# Mutating a nanobody against a DUF86 domain-containing protein

The target is a DUF86 domain-containing protein, with this sequence: MYLDDILEAITKIQGYTEGMNMQSFSASSLVIDAVIRNIEVIGEAAKNLPEEIKEHHPEVPWSQIIGTRNKVVHQYFGVDLDIIWHTLQEELPIFYGQVKQIRSKFTG

The starting nanobody, numbered sequentially along its chain, is: EVQLVESGGGLVQAGESLRLSCAASGSTASIYAYGWYRQPPGKQREGVAAITHRGTTEYAESVKGRFAISKANAKNTVYLQMNSLRPEDTAVYYCKVEGIWMEYWGQGTQVTVSS

This is the structural model for those sequences.
Amino acid sequence: MYLDDILEAITKIQGYTEGMNMQSFSASSLVIDAVIRNIEVIGEAAKNLPEEIKEHHPEVPWSQIIGTRNKVVHQYFGVDLDIIWHTLQEELPIFYGQVKQIRSKFTG
Amino acid sequence: EVQLVESGGGLVQAGESLRLSCAASGSTASIYAYGWYRQPPGKQREGVAAITHRGTTEYAESVKGRFAISKANAKNTVYLQMNSLRPEDTAVYYCKVEGIWMEYWGQGTQVTVSS
């Protein structure tokens, strides 16, 4: 289920960055690469969600989430590591809660 | 959350200039791009200009050479300088900010350009 893929990817990001700050995050290329990969997994899983689910939850910024790969790795719109770090602190918990609420409406 | 306050709209004559401002407050550290959009009377909202955190700008073809977007990072404020205004520029202008997963919109400011 693609919702579970999203939740798992978020949990991985949280685990990889546990105990870090902006300085330690920016110094760890392994963690940065792992975080970026899981951000891409989130976008791909969101893209594959049934349109009905996305239409019924307009409070979630689906187009932004799906387009995240282009924002993070796009040559002309590349995102600074400090923006990625603050996204993990400020936006990720909100998005996690939203996906959990949607997931709770399904069995299996 | 991010809160946006637009200002600087008004009534002007064709050929005149206006400067719109949009001040962002709240959780602003994750913002990667700012944009200006407009909704002309009876039409859908359309993009006008955008600027990224790195300073890269984009413009709609209809405003290139007349409008300029800029930002003041220390104030979390984005500006739209609108020169050589024309009646077809009449619209409600909206500020938008984007993070990786978030977007927020201002309430809009009216710009009316009379001939």

All structures and binding effects described here are computed predictions, not measurements.

## I100L and E103D

Predicted affinity decreases when I100L and E103D are made together in CDR3. In the starting design, Ile100 lies against the target's Thr68, Ile84 and Thr87, and Glu103 hydrogen-bonds to its Gln64. Leucine moves the branch point and aspartate shortens the reach, so either could spoil the fit, but the variant cannot be placed reliably enough to tell. The starting design remains the template.

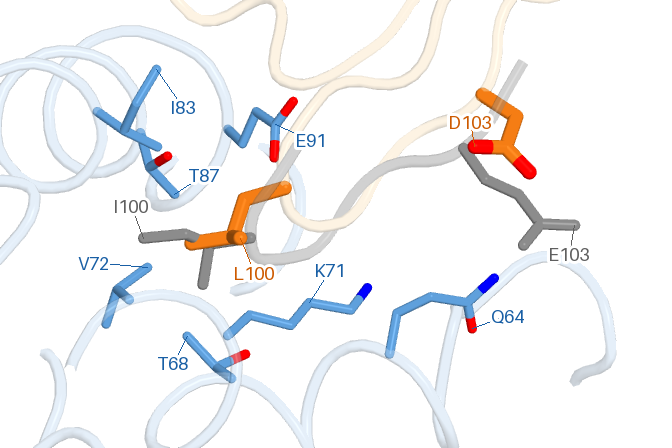
I100L and E103D near target Gln64, Thr68 and Thr87, with old side chains gray, new ones orange and target residues blue. In every panel, a dashed line is a polar contact in that particular model; the text goes by what most predictions agree on, which may be fewer bonds.

## R54K and W101Q

Combining R54K in CDR2 with W101Q in CDR3 is predicted to weaken binding. Arg54 hydrogen-bonds to the backbone of the target's Gly78, while Trp101 occupies a largely hydrophobic site formed by target residues including Ile39, Ile42, Ile65 and Leu92. The variant's position is uncertain. Putting polar glutamine there is the likelier culprit, though the pairing leaves that unproven.

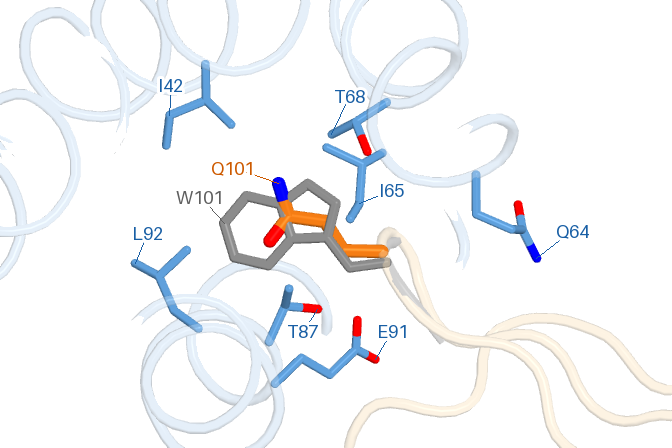
W101Q with target Ile42, Ile65, Thr87 and Leu92.

## S30K and I100Y

With S30K in CDR1 and I100Y in CDR3, the nanobody is much less likely to bind, by the model. Ser30 touches the target's His86 and hydrogen-bonds to its Glu90 and Glu91. Lysine might seem a natural partner for those acids, but both mutations add bulk where compact residues already meet the target. Crowding is plausible at either site, although no dependable complex emerges to show it.

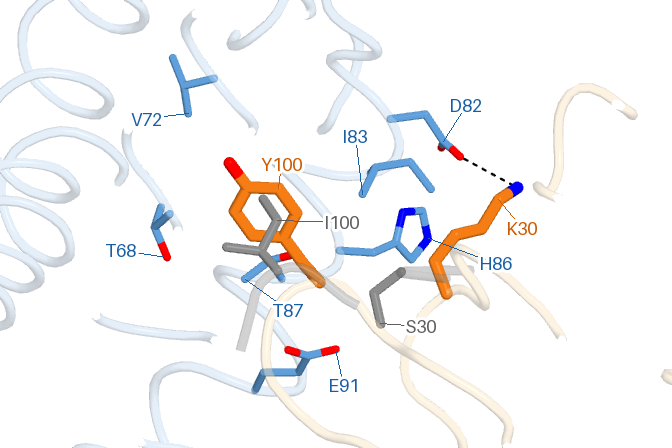
S30K and I100Y with target Thr68, His86, Thr87 and Glu91.

## E98R

E98R, in CDR3, decreases predicted affinity. Glu98 only grazes the target's Lys71, but charges act beyond touching distance. Arginine probably turns an attraction into a repulsion, an inference from chemistry alone since the variant's binding mode is unresolved.

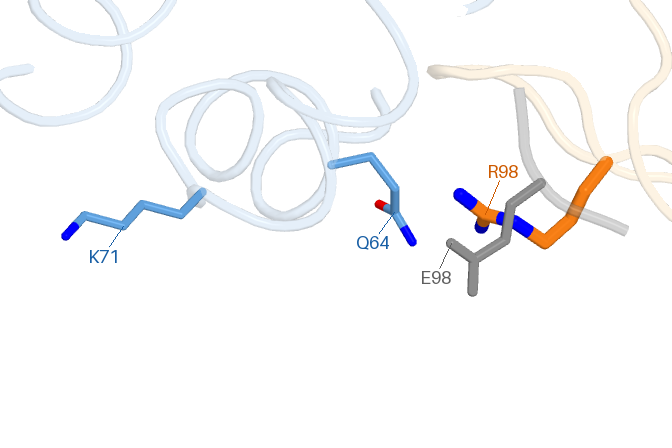
E98R beside target Gln64 and Lys71.

## S30A and R54S

The pair S30A and R54S, in CDR1 and CDR2, weakens predicted binding. Alanine lacks the hydroxyl that Ser30 offers the target's Glu90 and Glu91, and serine is probably too short to replace Arg54 at the target's Gly78. With both changed and no trustworthy pose, their effects cannot be separated.

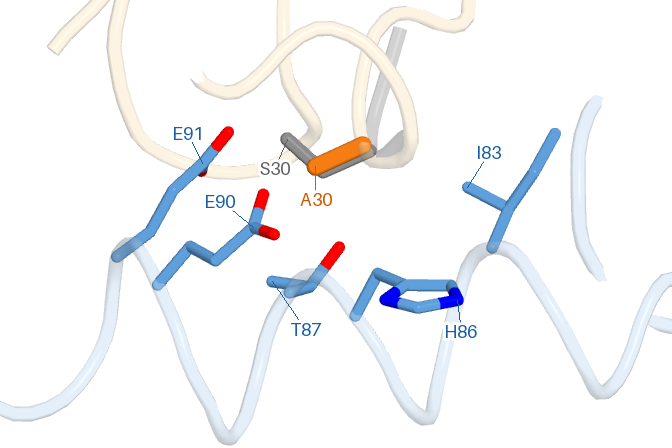
S30A with target His86, Glu90 and Glu91.

## W101H

On its own, W101H sharply decreases predicted affinity. Besides its hydrophobic contacts, Trp101 hydrogen-bonds to the target's Thr68. Histidine keeps a ring and can donate a hydrogen bond, yet the model finds no convincing placement. A small, polar ring presumably covers too little of the target's isoleucines and Leu92. None of the mutations so far is kept.

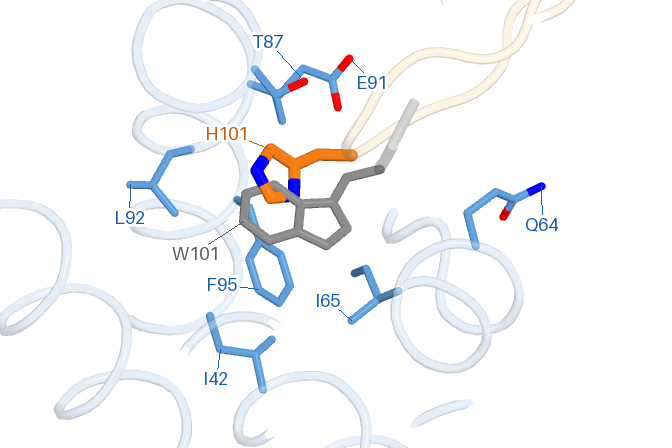
W101H, laid onto the template's pose, with target Ile42, Ile65, Leu92 and Phe95.

## M102L

Predicted affinity increases with M102L in CDR3. Met102 meets only the target's Glu91, through contact and a backbone hydrogen bond. Leu102 keeps both, reaches the target's Ile94 and Phe95, and adds a backbone hydrogen bond to its Gln64. A branched, less flexible side chain seems to suit this hydrophobic patch.

The neighbors adjust too: the nanobody's Glu98 and Gly99 engage target Gln64, and Glu103 meets target Pro61. Meanwhile Arg54 leaves target Gly78, and Trp101 loses its hydrogen bond to target Thr68. This variant becomes the template.

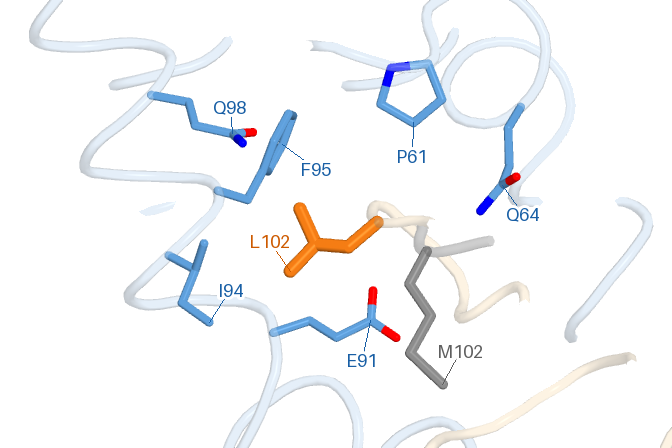
M102L with target Gln64, Glu91, Ile94 and Phe95.

## E98K

E98K makes the nanobody far less likely to bind, by the model. In the current template, Glu98 rests against the target's Gln64 and forms a salt bridge with its Lys71. The lysine variant has no well-defined pose, but it agrees with the arginine result: a positive charge facing that target lysine appears unwelcome. Glu98 stays.

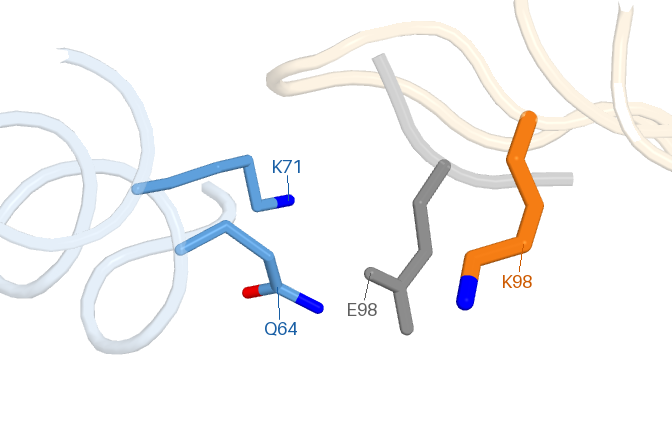
E98K near target Gln64 and Lys71.

## H53S

The CDR2 mutation H53S is predicted to weaken binding. Here His53 hydrogen-bonds to the target's Asp80 and leans on its Ile83. Serine is polar but probably too short to serve both, though the variant's contacts cannot be read reliably. Histidine is retained.

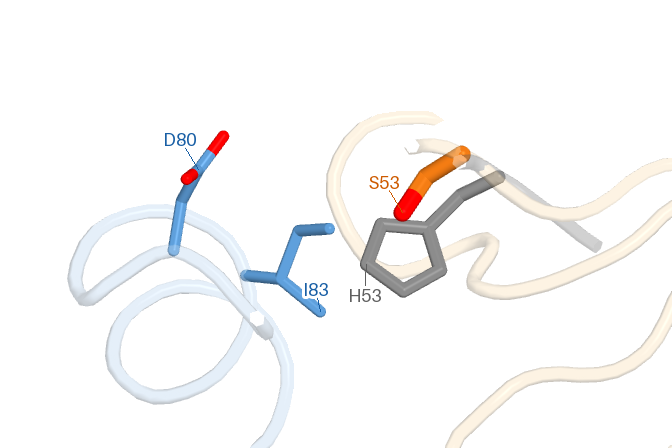
H53S with target Asp80 and Ile83.

## Y32I

Y32I, in CDR1, increases predicted affinity. The template's Tyr32 lies along the target's Lys71, whereas Ile32 contacts its Ile83, which the nanobody's Ile100 no longer touches. Pairing two aliphatic side chains may give a better fit, but the contacts are mostly exchanged and do not fully explain the gain. The template now carries Y32I and M102L.

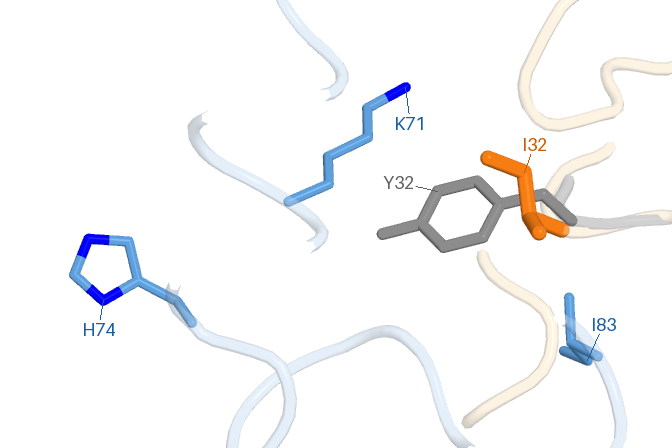
Y32I with target Lys71, His74 and Ile83.

## S30Y

A large decrease in predicted affinity follows S30Y. Ser30 sits against the target's His86 and Thr87 and hydrogen-bonds to its Glu90 and Glu91. Tyr30 touches all of these but makes none of the hydrogen bonds.

The nanobody's Ser27 picks up a hydrogen bond to target Glu90, and Trp101 touches target Thr68. However, Gly99 and Leu102 lose their backbone bonds to target Gln64, and Leu102 leaves target Phe95. The ring seems to misplace the hydroxyl and unsettle CDR3, so serine stays.

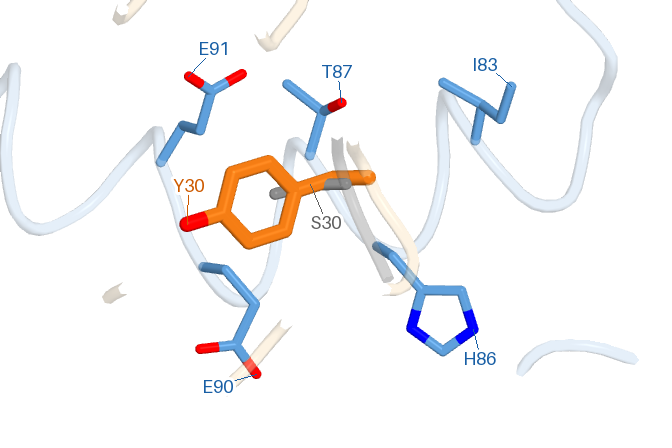
S30Y with target His86, Thr87, Glu90 and Glu91.

## L102V

L102V is predicted to weaken binding greatly. Val102 still contacts the target's Glu91 and Ile94 and keeps the backbone hydrogen bond to Glu91, but it loses the target's Phe95 and the backbone bond to its Gln64. Methionine also misses Phe95, which suggests that this site needs leucine's combination of reach and branching. Leu102 is kept.

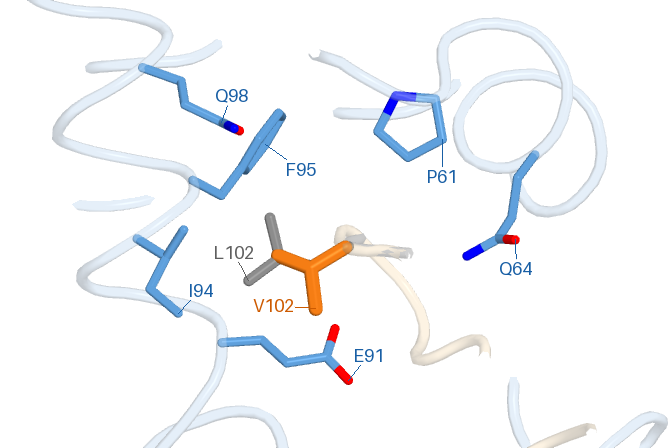
L102V with target Glu91, Ile94 and Phe95.

## I31E

By the model, I31E in CDR1 makes binding much less likely. Ile31 merely brushes the target's Ile83, so its contacts do not explain so large an effect, and the variant's pose is uncertain. Glutamate might be repelled by the target's nearby Asp82, or isoleucine might help shape the loop. The template is unchanged.

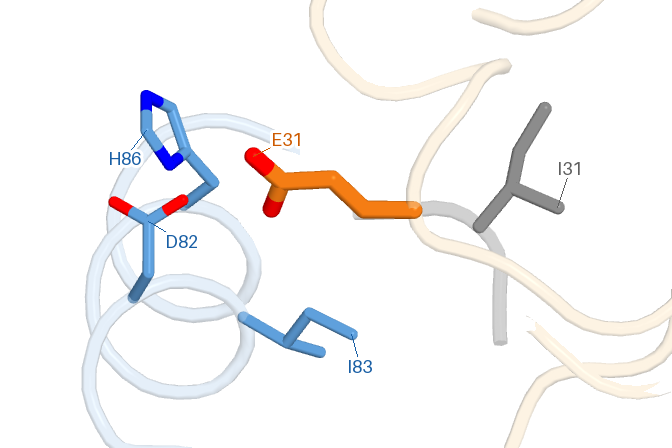
I31E, laid onto the template's pose, with target Asp82, Ile83 and His86.

## A29H and H53W

Together, A29H in CDR1 and H53W in CDR2 decrease predicted affinity. His29 touches the target's His86 just as Ala29 does, and Trp53 touches its Ile83 just as His53 does. The larger rings find no new partners, and the contacts identify neither the cause nor the mutation responsible. Neither is carried forward.

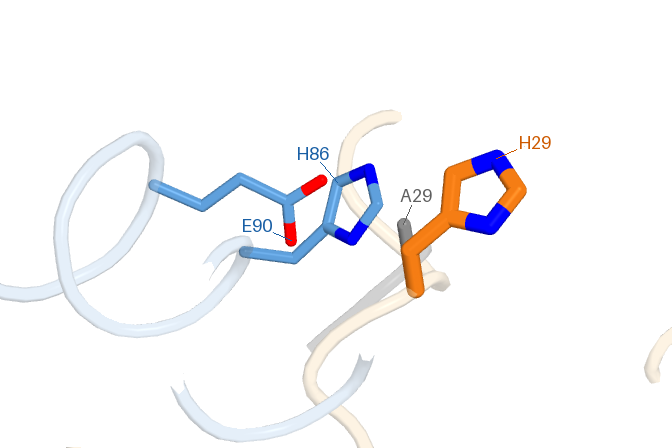
A29H with target His86 and Glu90.

## W101Y and E103Q

The CDR3 pair W101Y and E103Q is predicted to strengthen binding. Tyr101 gives up the target's Ile39 but keeps tryptophan's contacts with its Ile42, Ile65, Thr87, Leu92 and Phe95, along with the backbone hydrogen bond to its Glu91. Gln103 stays against the target's Pro61 and adds a hydrogen bond to the backbone of its Pro58.

Tyrosine apparently preserves enough hydrophobic surface, unlike histidine, while glutamine's amide can donate to a backbone carbonyl as glutamate cannot. Neither mutation is tested alone, so the credit belongs to the pair. Both join the template, even though the nanobody's Ser30 loses its bonds to target Glu90 and Glu98 leaves target Gln64.

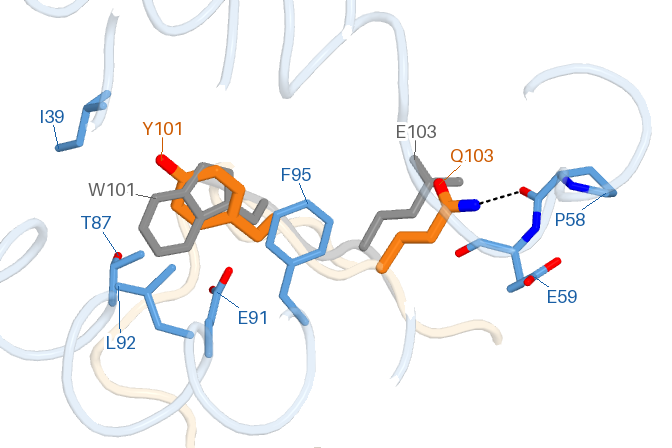
W101Y and E103Q with target Pro58, Thr87, Leu92 and Phe95.

## I100W

With I100W, predicted affinity decreases steeply. Ile100 fits against the target's Thr68 and Thr87, and its backbone hydrogen-bonds to the target's Glu91. The variant cannot be positioned with confidence, but the indole is probably too bulky. The paired leucine and tyrosine variants also fit a preference for isoleucine's shape, and Ile100 stays.

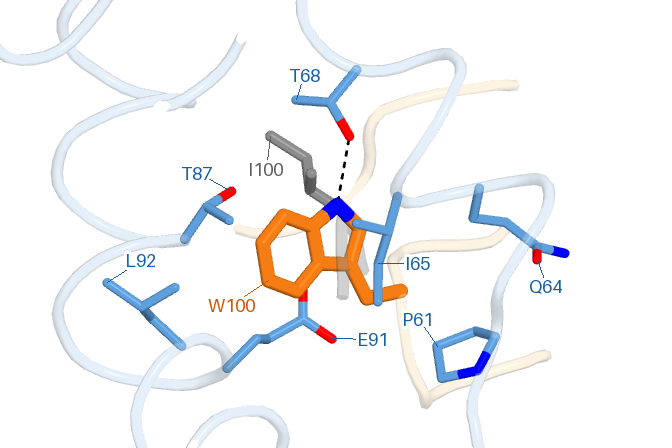
I100W with target Thr68, Thr87 and Glu91.

## The final design

The best design carries Y32I, W101Y, M102L and E103Q. Its predicted affinity is far higher than that of the starting nanobody, and its interface is modelled with confidence.

Its sequence is: EVQLVESGGGLVQAGESLRLSCAASGSTASIIAYGWYRQPPGKQREGVAAITHRGTTEYAESVKGRFAISKANAKNTVYLQMNSLRPEDTAVYYCKVEGIYLQYWGQGTQVTVSS

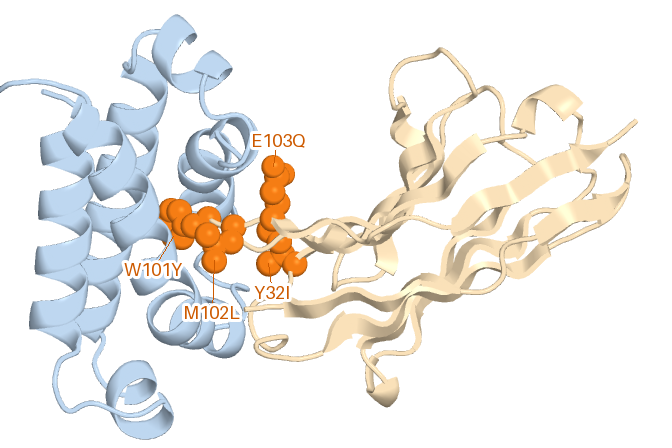
The final complex, with the target pale blue, the nanobody pale orange and the side chains that differ from the start as orange spheres.

## What this target wants from a binder

The predictions favor a hydrophobic CDR3 core whose backbone, at positions 100 to 102, hydrogen-bonds to the target's Glu91. Position 100 suits a compact isoleucine against target Thr68 and Thr87. Position 101 needs a large aromatic, tryptophan or tyrosine, among target Ile42, Ile65, Leu92 and Phe95. Leucine at 102 reaches target Ile94 and Phe95. Glutamine at 103, favored together with Tyr101, bonds to the backbone of target Pro58.

Around that core, the model prefers a small hydroxyl at nanobody position 30 for target Glu91, with Ile32 and His53 against target Ile83. The nanobody's Ser27 and Ala29 add contacts with target Glu90 and His86, respectively.

The predictions argue against bulky rings at nanobody positions 30 and 100, smaller polar residues at 101, valine at 102 and serine at 53. Charge matters even where contact is slight: avoid glutamate at 31, and avoid a positive residue at 98, near the target's Lys71.